An arginine on a loop of the bacterial phosphocarrier protein HPr marks the site discussed here, just ahead of a helical stretch that carries a leucine and two methionines. The binder is a 124-residue nanobody. All complexes here are computer models, and every binding outcome is a prediction drawn from them, not a measurement.

Target sequence: MKKFEYVIKEPVGIHARPASLLVKEASKFKSNIIIFRDEENANVKRLMSLMALGIKCSETVKFEVEGEDEEIAAEQMEKFCQLNL

Starting nanobody: QVQLQESGGGLVQTGGSLRLSCKASGRFSKIFVMAWSRQAPGKQREFVASIFLKFDITYYSGSVKGRFTVSRDNAKETVYLQMNDLKPEDSAVYYCAADRNPDVEPFSLDYDYWGRGTQVTVSS

Predicted complex (target, then binder):
């Protein structure tokens, strides 16, 4: 299992468009990818669950990545966040 | 309880265009996501495109991105797949799918309802 945290810089937070892009990126990997907002969490590959978290700009989120490709998946997901969130 | 009927398939030359329709009958307002998949002879069914109807959020497989566009007409309870710049590798039976569960993975083929398919054949 790989873990990382990220502070959201996207002004609208993880709204519909940023959420749809995050889902697309996560869907490239076989690993299970879970995002946490405090005590709530969602499977990042599931658009509606991700949007329901209501993650806003300046919030810190945590990712947990587990699977056969977890190393590359966690690395790419963190890079995606840095470039797009 | 949801019935899906595809139409608009046919024979077209490479570089041509076709527009597929998928009409949903019964409880269209309860459908959250609709999708297109395809299956060529001897191959596994593959994801093509999906649309989350409430938000108009769309996803496309890499092999069709930029050439195919999904759209919908709520009054006709229909989703469309516009296929442009068709290639021989696009030849397949195209299936419409739908799900009333909002919590599906958009690139998967895990849908509750399926149509019977329409044949698309792209000649060289």
């Amino acid at each position: 299992m790989k873990k990382f945290e990220y502070v959201i810089k996207e002004p609208v937070g993880i709204h519909a468009r940023p959420a749809s892009l995050l889902v697309k990126e996560a869907s490239k990997f076989k690993s299970n990818i879970i995002i946490f907002r405090d005590e709530e969490n969602a499977n990042v590959k599931r658009l509606m669950s991700l949007m329901a978290l209501g993650i806003k700009c300046s919030e810190t989120v945590k990712f947990e990545v587990e699977g056969e490709d977890e190393e590359i998946a966690a690395e790419q997901m963190e890079k995606f966040c840095q470039l797009n969130l | 309880q949801v019935q899906l009927q595809e139409s608009g398939g046919g024979l077209v030359q490479t570089g041509g265009s076709l527009r597929l329709s998928c009409k949903a009958s019964g409880r269209f307002s309860k459908i959250f996501v609709m999708a297109w998949s395809r299956q060529a002879p001897g191959k596994q069914r593959e994801f093509v495109a999906s649309i989350f109807l409430k938000f108009d959020i769309t996803y496309y497989s890499g092999s069709v991105k930029g050439r195919f566009t999904v759209s919908r007409d709520n009054a006709k309870e229909t989703v469309y797949l516009q296929m442009n710049d068709l290639k021989p590798e696009d030849s397949a039976v195209y299936y419409c799918a739908a799900d009333r569960n909002p919590d599906v993975e958009p690139f998967s083929l895990d849908y509750d309802y399926w149509g019977r398919g329409t044949q698309v054949t792209v000649s060289s």

Numbering runs sequentially along each chain, not by an antibody scheme. On the target, that arginine is R46, with K45 beside it and N43 on a nearby strand. L47, M48, S49 and M51 follow in a helix, and another helical stretch contributes A16, S20, V23, K24 and S27. The nanobody meets this surface mainly through CDR2 and CDR3. Each candidate mutates the reference, meaning the best design so far, which at first is the starting nanobody.

## Candidate 1: F52V+Y59T

F52V+Y59T vs. the reference: much weaker predicted binding. In the reference, CDR2 residue F52 rests against target L47, while Y59 covers target S20 and V23 and hydrogen-bonds to the S20 backbone. With both rings replaced by short side chains, the model finds no reliable pose. Lost hydrophobic coverage is a likely cause, though the two mutations cannot be separated. Neither is kept.

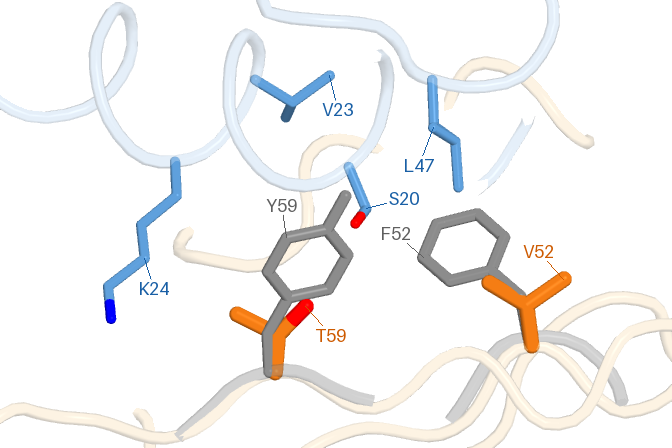
F52V+Y59T laid onto the reference pose near target S20, V23, K24 and L47, with old side chains gray, new ones orange and target residues blue. Only one of the repeated predictions is pictured each time, with dashes for its possible hydrogen bonds; the discussion ignores those that don't recur across predictions.

## Candidate 2: Y59F

Given Y59F, the variant is expected to surpass the reference in binding HPr. Removing the hydroxyl gives up the hydrogen bond to target S20, but the ring stays against S20 and V23 and now reaches L47. Binder F55 meanwhile loses touch with target M51. A wholly nonpolar ring appears to suit the surface around V23 and L47 well enough to outweigh these losses. This becomes the reference.

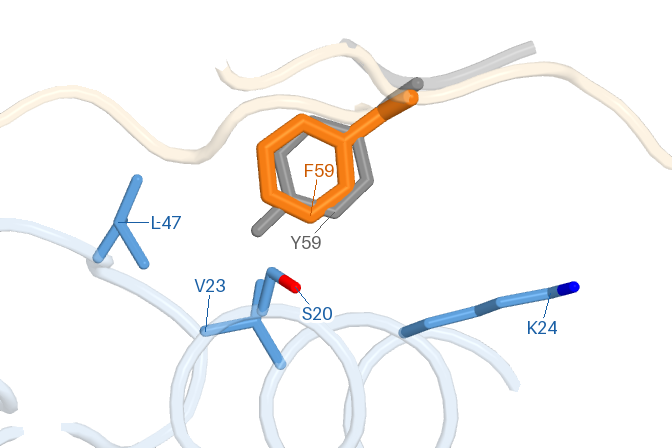
Y59F with target S20, V23, K24 and L47.

## Candidate 3: D103G

The D103G variant's predicted affinity decreases. In CDR3, D103 lies against target R46, holds it through a salt bridge and a backbone hydrogen bond, and also hydrogen-bonds to target S49. Glycine only grazes R46. Binder E105 picks up a salt bridge to the arginine and F55 regains target M51, but these apparently cannot replace a short acidic side chain serving both R46 and S49. D103 stays.

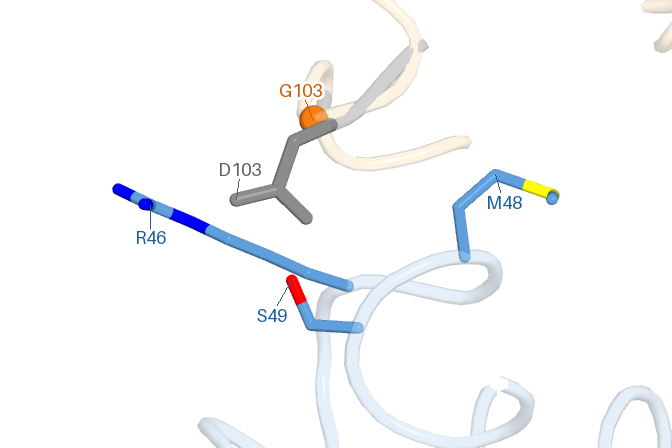
D103G with target R46, M48 and S49.

## Candidate 4: F59Y+F107Y

F59Y+F107Y vs. the reference: weaker in the prediction. Beforehand, F59 covers target S20, V23 and L47, and CDR3 residue F107 lies along target K24 and S27. The variant has no dependable pose from which to read new contacts. Undoing the favorable Y59F may account for the decline, so this says little about tyrosine at 107. The pair is dropped.

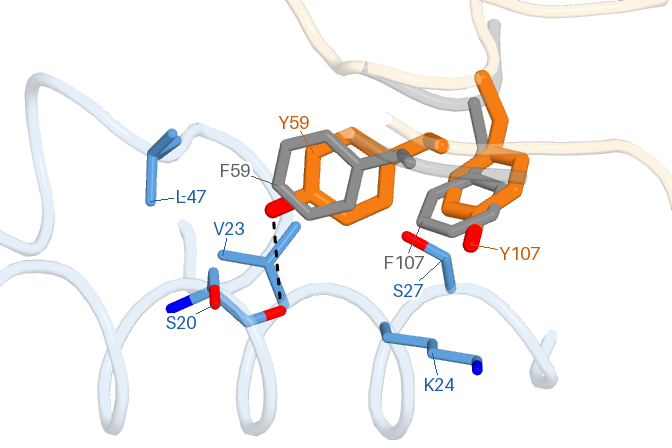
F59Y+F107Y with target S20, V23, K24, S27 and L47.

## Candidate 5: F32T

Given F32T, the variant is expected to bind about as well as the reference. CDR1 residue F32 touches target M48, whereas threonine makes no lasting contact, and binder F55 recovers target M51. The ring at 32 seems dispensable, perhaps because CDR2 and CDR3 also cover M48. With no clear gain, the reference is unchanged.

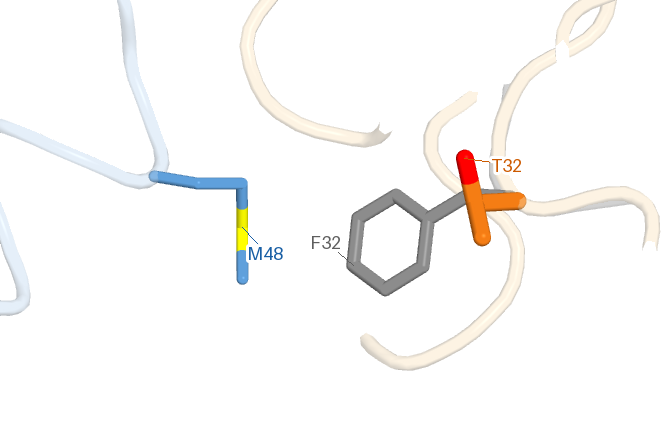
F32T with target M48.

## Candidate 6: P106V

The P106V variant's modelled affinity increases. In CDR3, P106 contacts target V23. Valine keeps that contact, adds target L47 and forms a backbone-to-backbone hydrogen bond with target K45, although binder D103 no longer lies as snugly against R46. Proline lacks a backbone NH and restricts loop shape, so replacing it plausibly allows the new bond while retaining a compact hydrophobic side chain. P106V is carried forward.

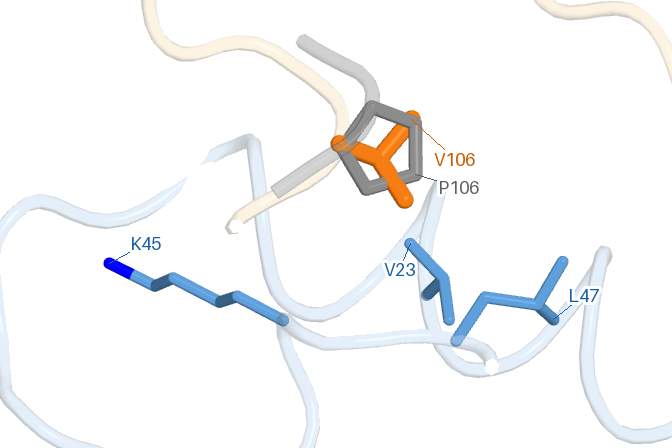
P106V with target V23, K45 and L47.

## Candidate 7: I57V

I57V vs. the reference: roughly equivalent predicted binding. CDR2 residue I57 sits against target L47, while valine, one carbon smaller, only brushes A16, S20 and L47. Binder F55 again picks up target M51. The position seems to tolerate this small loss of bulk, but nothing is gained and I57 remains.

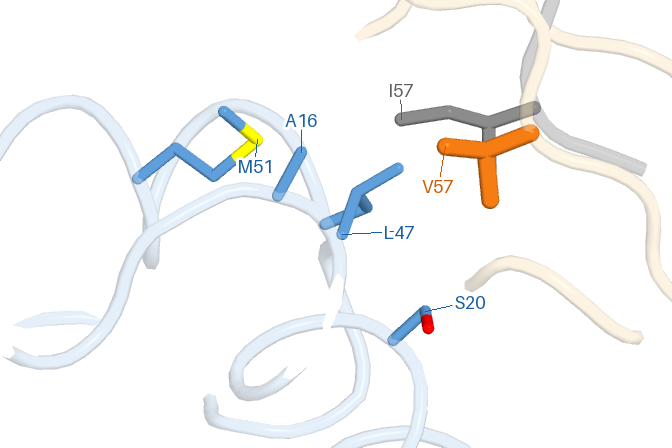
I57V with target A16, S20, L47 and M51.

## Candidate 8: F107T

Given F107T, the variant is expected to fall short of the reference. The phenylalanine ring spans target K24 and S27, but threonine scarcely reaches S27, and neighboring binder V106 loses target L47. A broad ring can lie along the nonpolar stem of a lysine, and it may also steady this part of CDR3. The mutation is set aside.

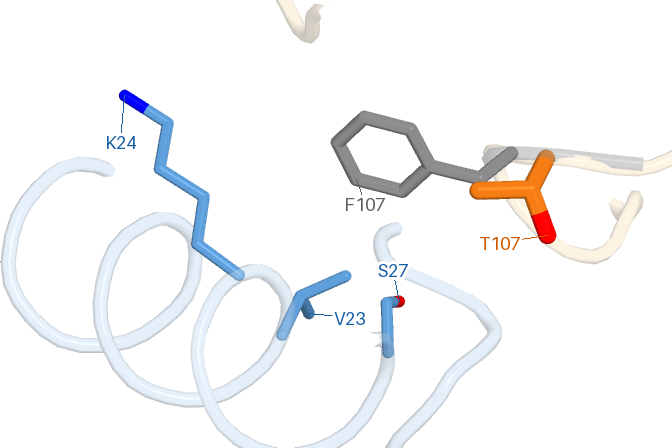
F107T with target V23, K24 and S27.

## Candidate 9: V104I

The V104I variant's computed affinity rises. Valine and isoleucine at this CDR3 position both make only glancing contact with target K45, R46 and L47, so direct contacts do not explain the gain. Elsewhere, binder I57 gains target A16 and F55 gains M51, which could reflect slightly different seating, though the M51 contact also appears in candidates that bring no improvement. V104I joins the reference.

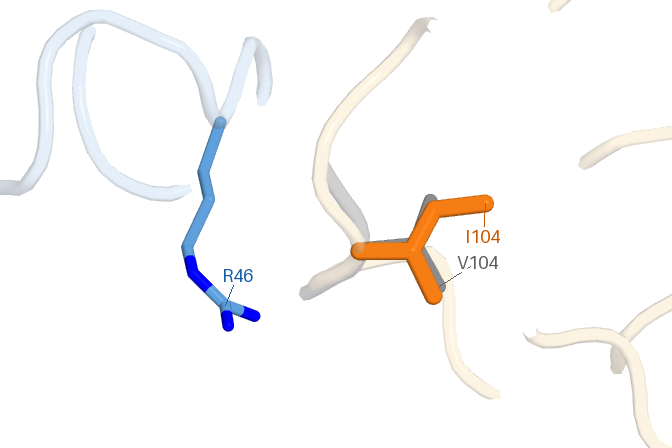
V104I with target R46.

## Candidate 10: K30S

K30S vs. the reference: about the same predicted strength. Neither lysine nor serine at this CDR1 position has a stable contact with HPr, which fits the lack of effect from removing the charge. K30 is retained.

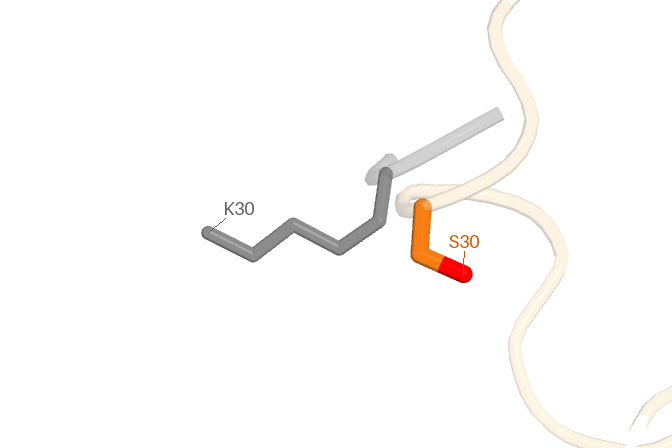
K30S, with no target residue near enough to be drawn.

## Candidate 11: E105W

Given E105W, the variant is expected to bind far less well than the reference. CDR3 residue E105 hydrogen-bonds to target N43 and lies against K45 and R46. Tryptophan touches all of these, but the hydrogen bond is gone, as is the negative charge beside the basic side chains. This polar, positive patch seems to value an acidic partner far more than added bulk. E105 stays.

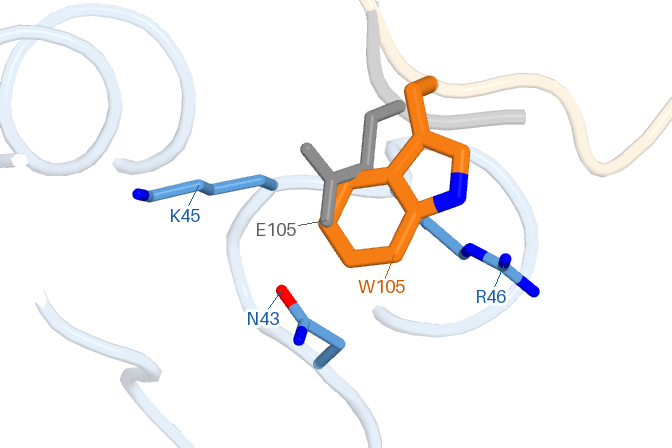
E105W with target N43, K45 and R46.

## Candidate 12: F59G

The F59G variant's predicted affinity drops sharply. Glycine removes the whole side chain that covers target S20, V23 and L47, and the complex no longer settles into a trustworthy pose. As a single mutation, this points to the ring at 59 as a main support of the interface, although glycine may also loosen the binder's backbone. F59 is kept.

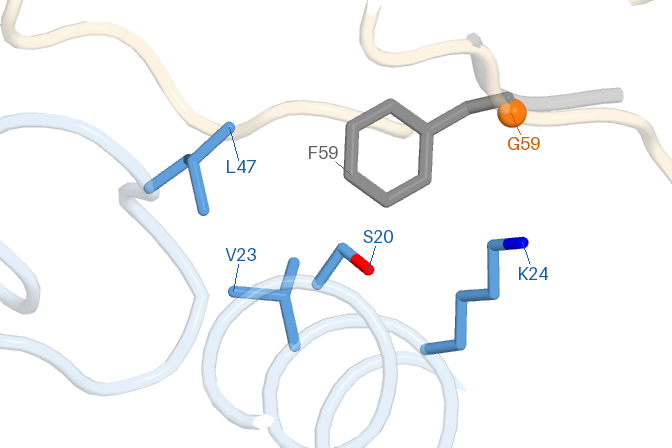
F59G with target S20, V23, K24 and L47.

## Candidate 13: F32K+F59Y

F32K+F59Y vs. the reference: weaker, as modelled. In this reference F32 has no persistent target contact, and lysine makes none either. Y59 restores the hydrogen bond to the target S20 backbone and touches S20, V23 and K24, but gives up L47. That reverses the trade seen in candidate 2 and could explain the decline, though the lysine may contribute. Both mutations are discarded.

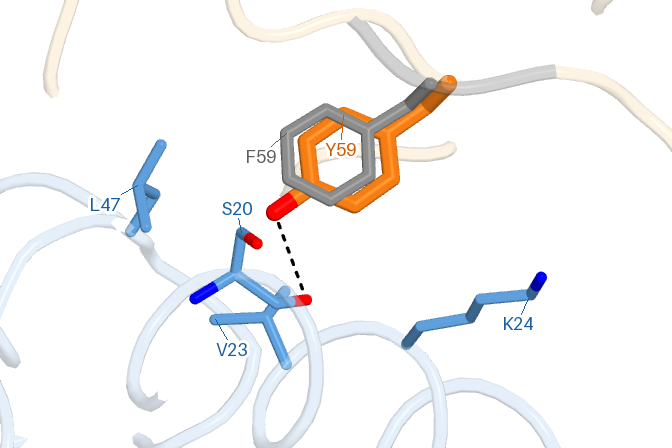
The F59Y mutation with target S20, V23, K24 and L47.

## Candidate 14: D99N+F107Y

Given D99N+F107Y, the variant is expected to outperform the reference. CDR3 position 99 makes no sustained contact as either aspartate or asparagine. F107 here touches only target S27, whereas Y107 covers both K24 and S27. Tyrosine keeps the ring and adds a hydroxyl compatible with these polar surroundings, but D99N could also act through charge or loop shape, so the credit belongs to the pair. Both are carried forward.

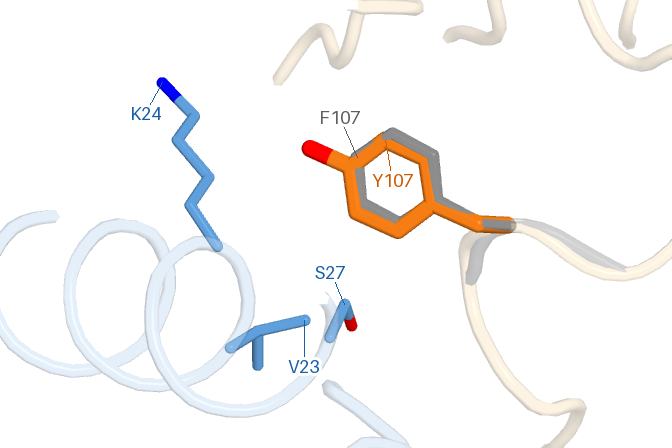
The F107Y mutation with target V23, K24 and S27.

## Candidate 15: I104L+Y107A

The I104L+Y107A variant's predicted affinity falls steeply. Leucine at 104 skims target K45, R46 and L47 much as isoleucine does. Alanine at 107 loses the hold on target K24 and S27, and binder V106 comes away from L47, while I57 gains target S20. The resemblance to F107T suggests that the missing ring is largely responsible, but I104L is not tested alone. The reference stands.

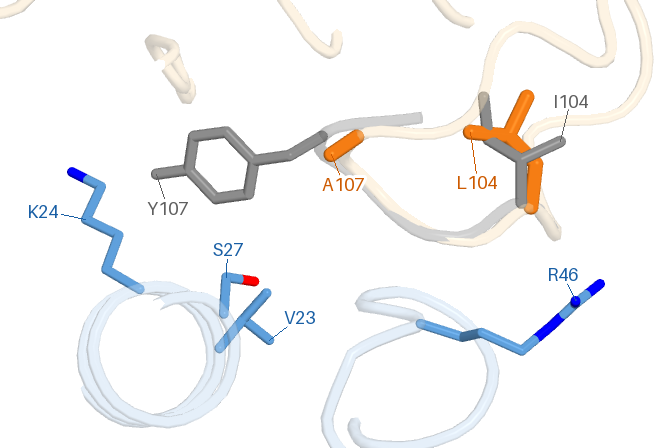
I104L+Y107A with target V23, K24, S27 and R46.

## Candidate 16: F32G+F55L

F32G+F55L vs. the reference: stronger predicted binding. Position 32 has no steady contact before or after, and in CDR2, L55 covers target M48 and M51 just as F55 does. Leucine may fit the flexible methionines more comfortably, or glycine may let CDR1 relax, but the contacts do not distinguish these explanations. Both mutations are kept.

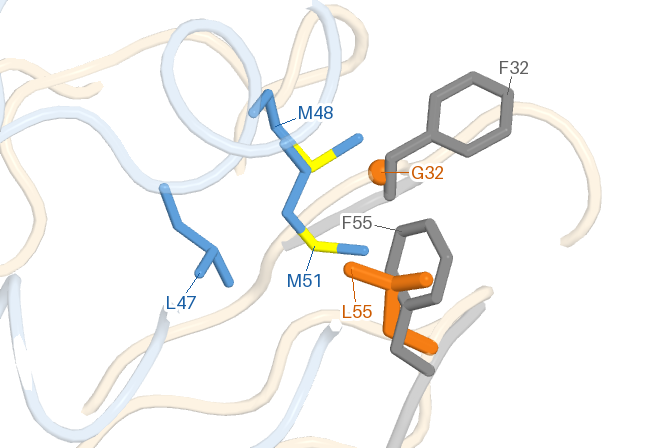
F32G+F55L with target L47, M48 and M51.

## The resulting design

Candidate 16 is the best design overall, carrying F32G+F55L+Y59F+D99N+V104I+P106V+F107Y. It is predicted to bind far better than the starting nanobody, and its interface is modelled with confidence.

Final sequence: QVQLQESGGGLVQTGGSLRLSCKASGRFSKIGVMAWSRQAPGKQREFVASIFLKLDITFYSGSVKGRFTVSRDNAKETVYLQMNDLKPEDSAVYYCAANRNPDIEVYSLDYDYWGRGTQVTVSS

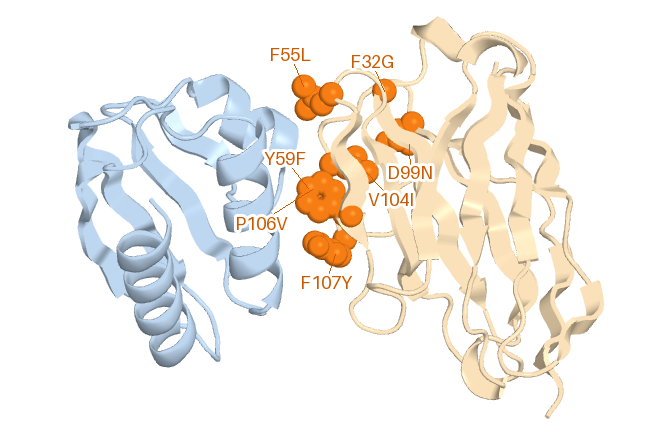
The whole final complex, with HPr pale blue, the nanobody pale orange and side chains that differ from the start as orange spheres.

## What HPr wants from a binder

The predictions favor hydrophobic side chains gathered around target L47, supplied here by binder F52, I57, F59 and V106. Position 59 does best with phenylalanine, which reaches across target S20, V23, K24 and L47 and is preferred to tyrosine despite the lost hydrogen bond. At 106, valine is favored over proline, bridging target V23 and L47 while its backbone pairs with K45. Target M48 and M51 take nonpolar cover from binder L55, with F52 and P102 also meeting M48.

Along the polar edge, the models favor acidic residues: binder D103 for target R46 and S49, and E105 for target N43 and K45. Position 107 calls for an aromatic ring along target K24 and S27, tyrosine in the final design. Isoleucine is favored over valine at 104 for reasons the contacts leave unclear, while positions 30, 32 and 57 tolerate the smaller residues tried singly.

The changes that the predictions argue against are shrinking the rings at 59 or 107, removing the aspartate at 103, and trading the glutamate at 105 for a bulky aromatic.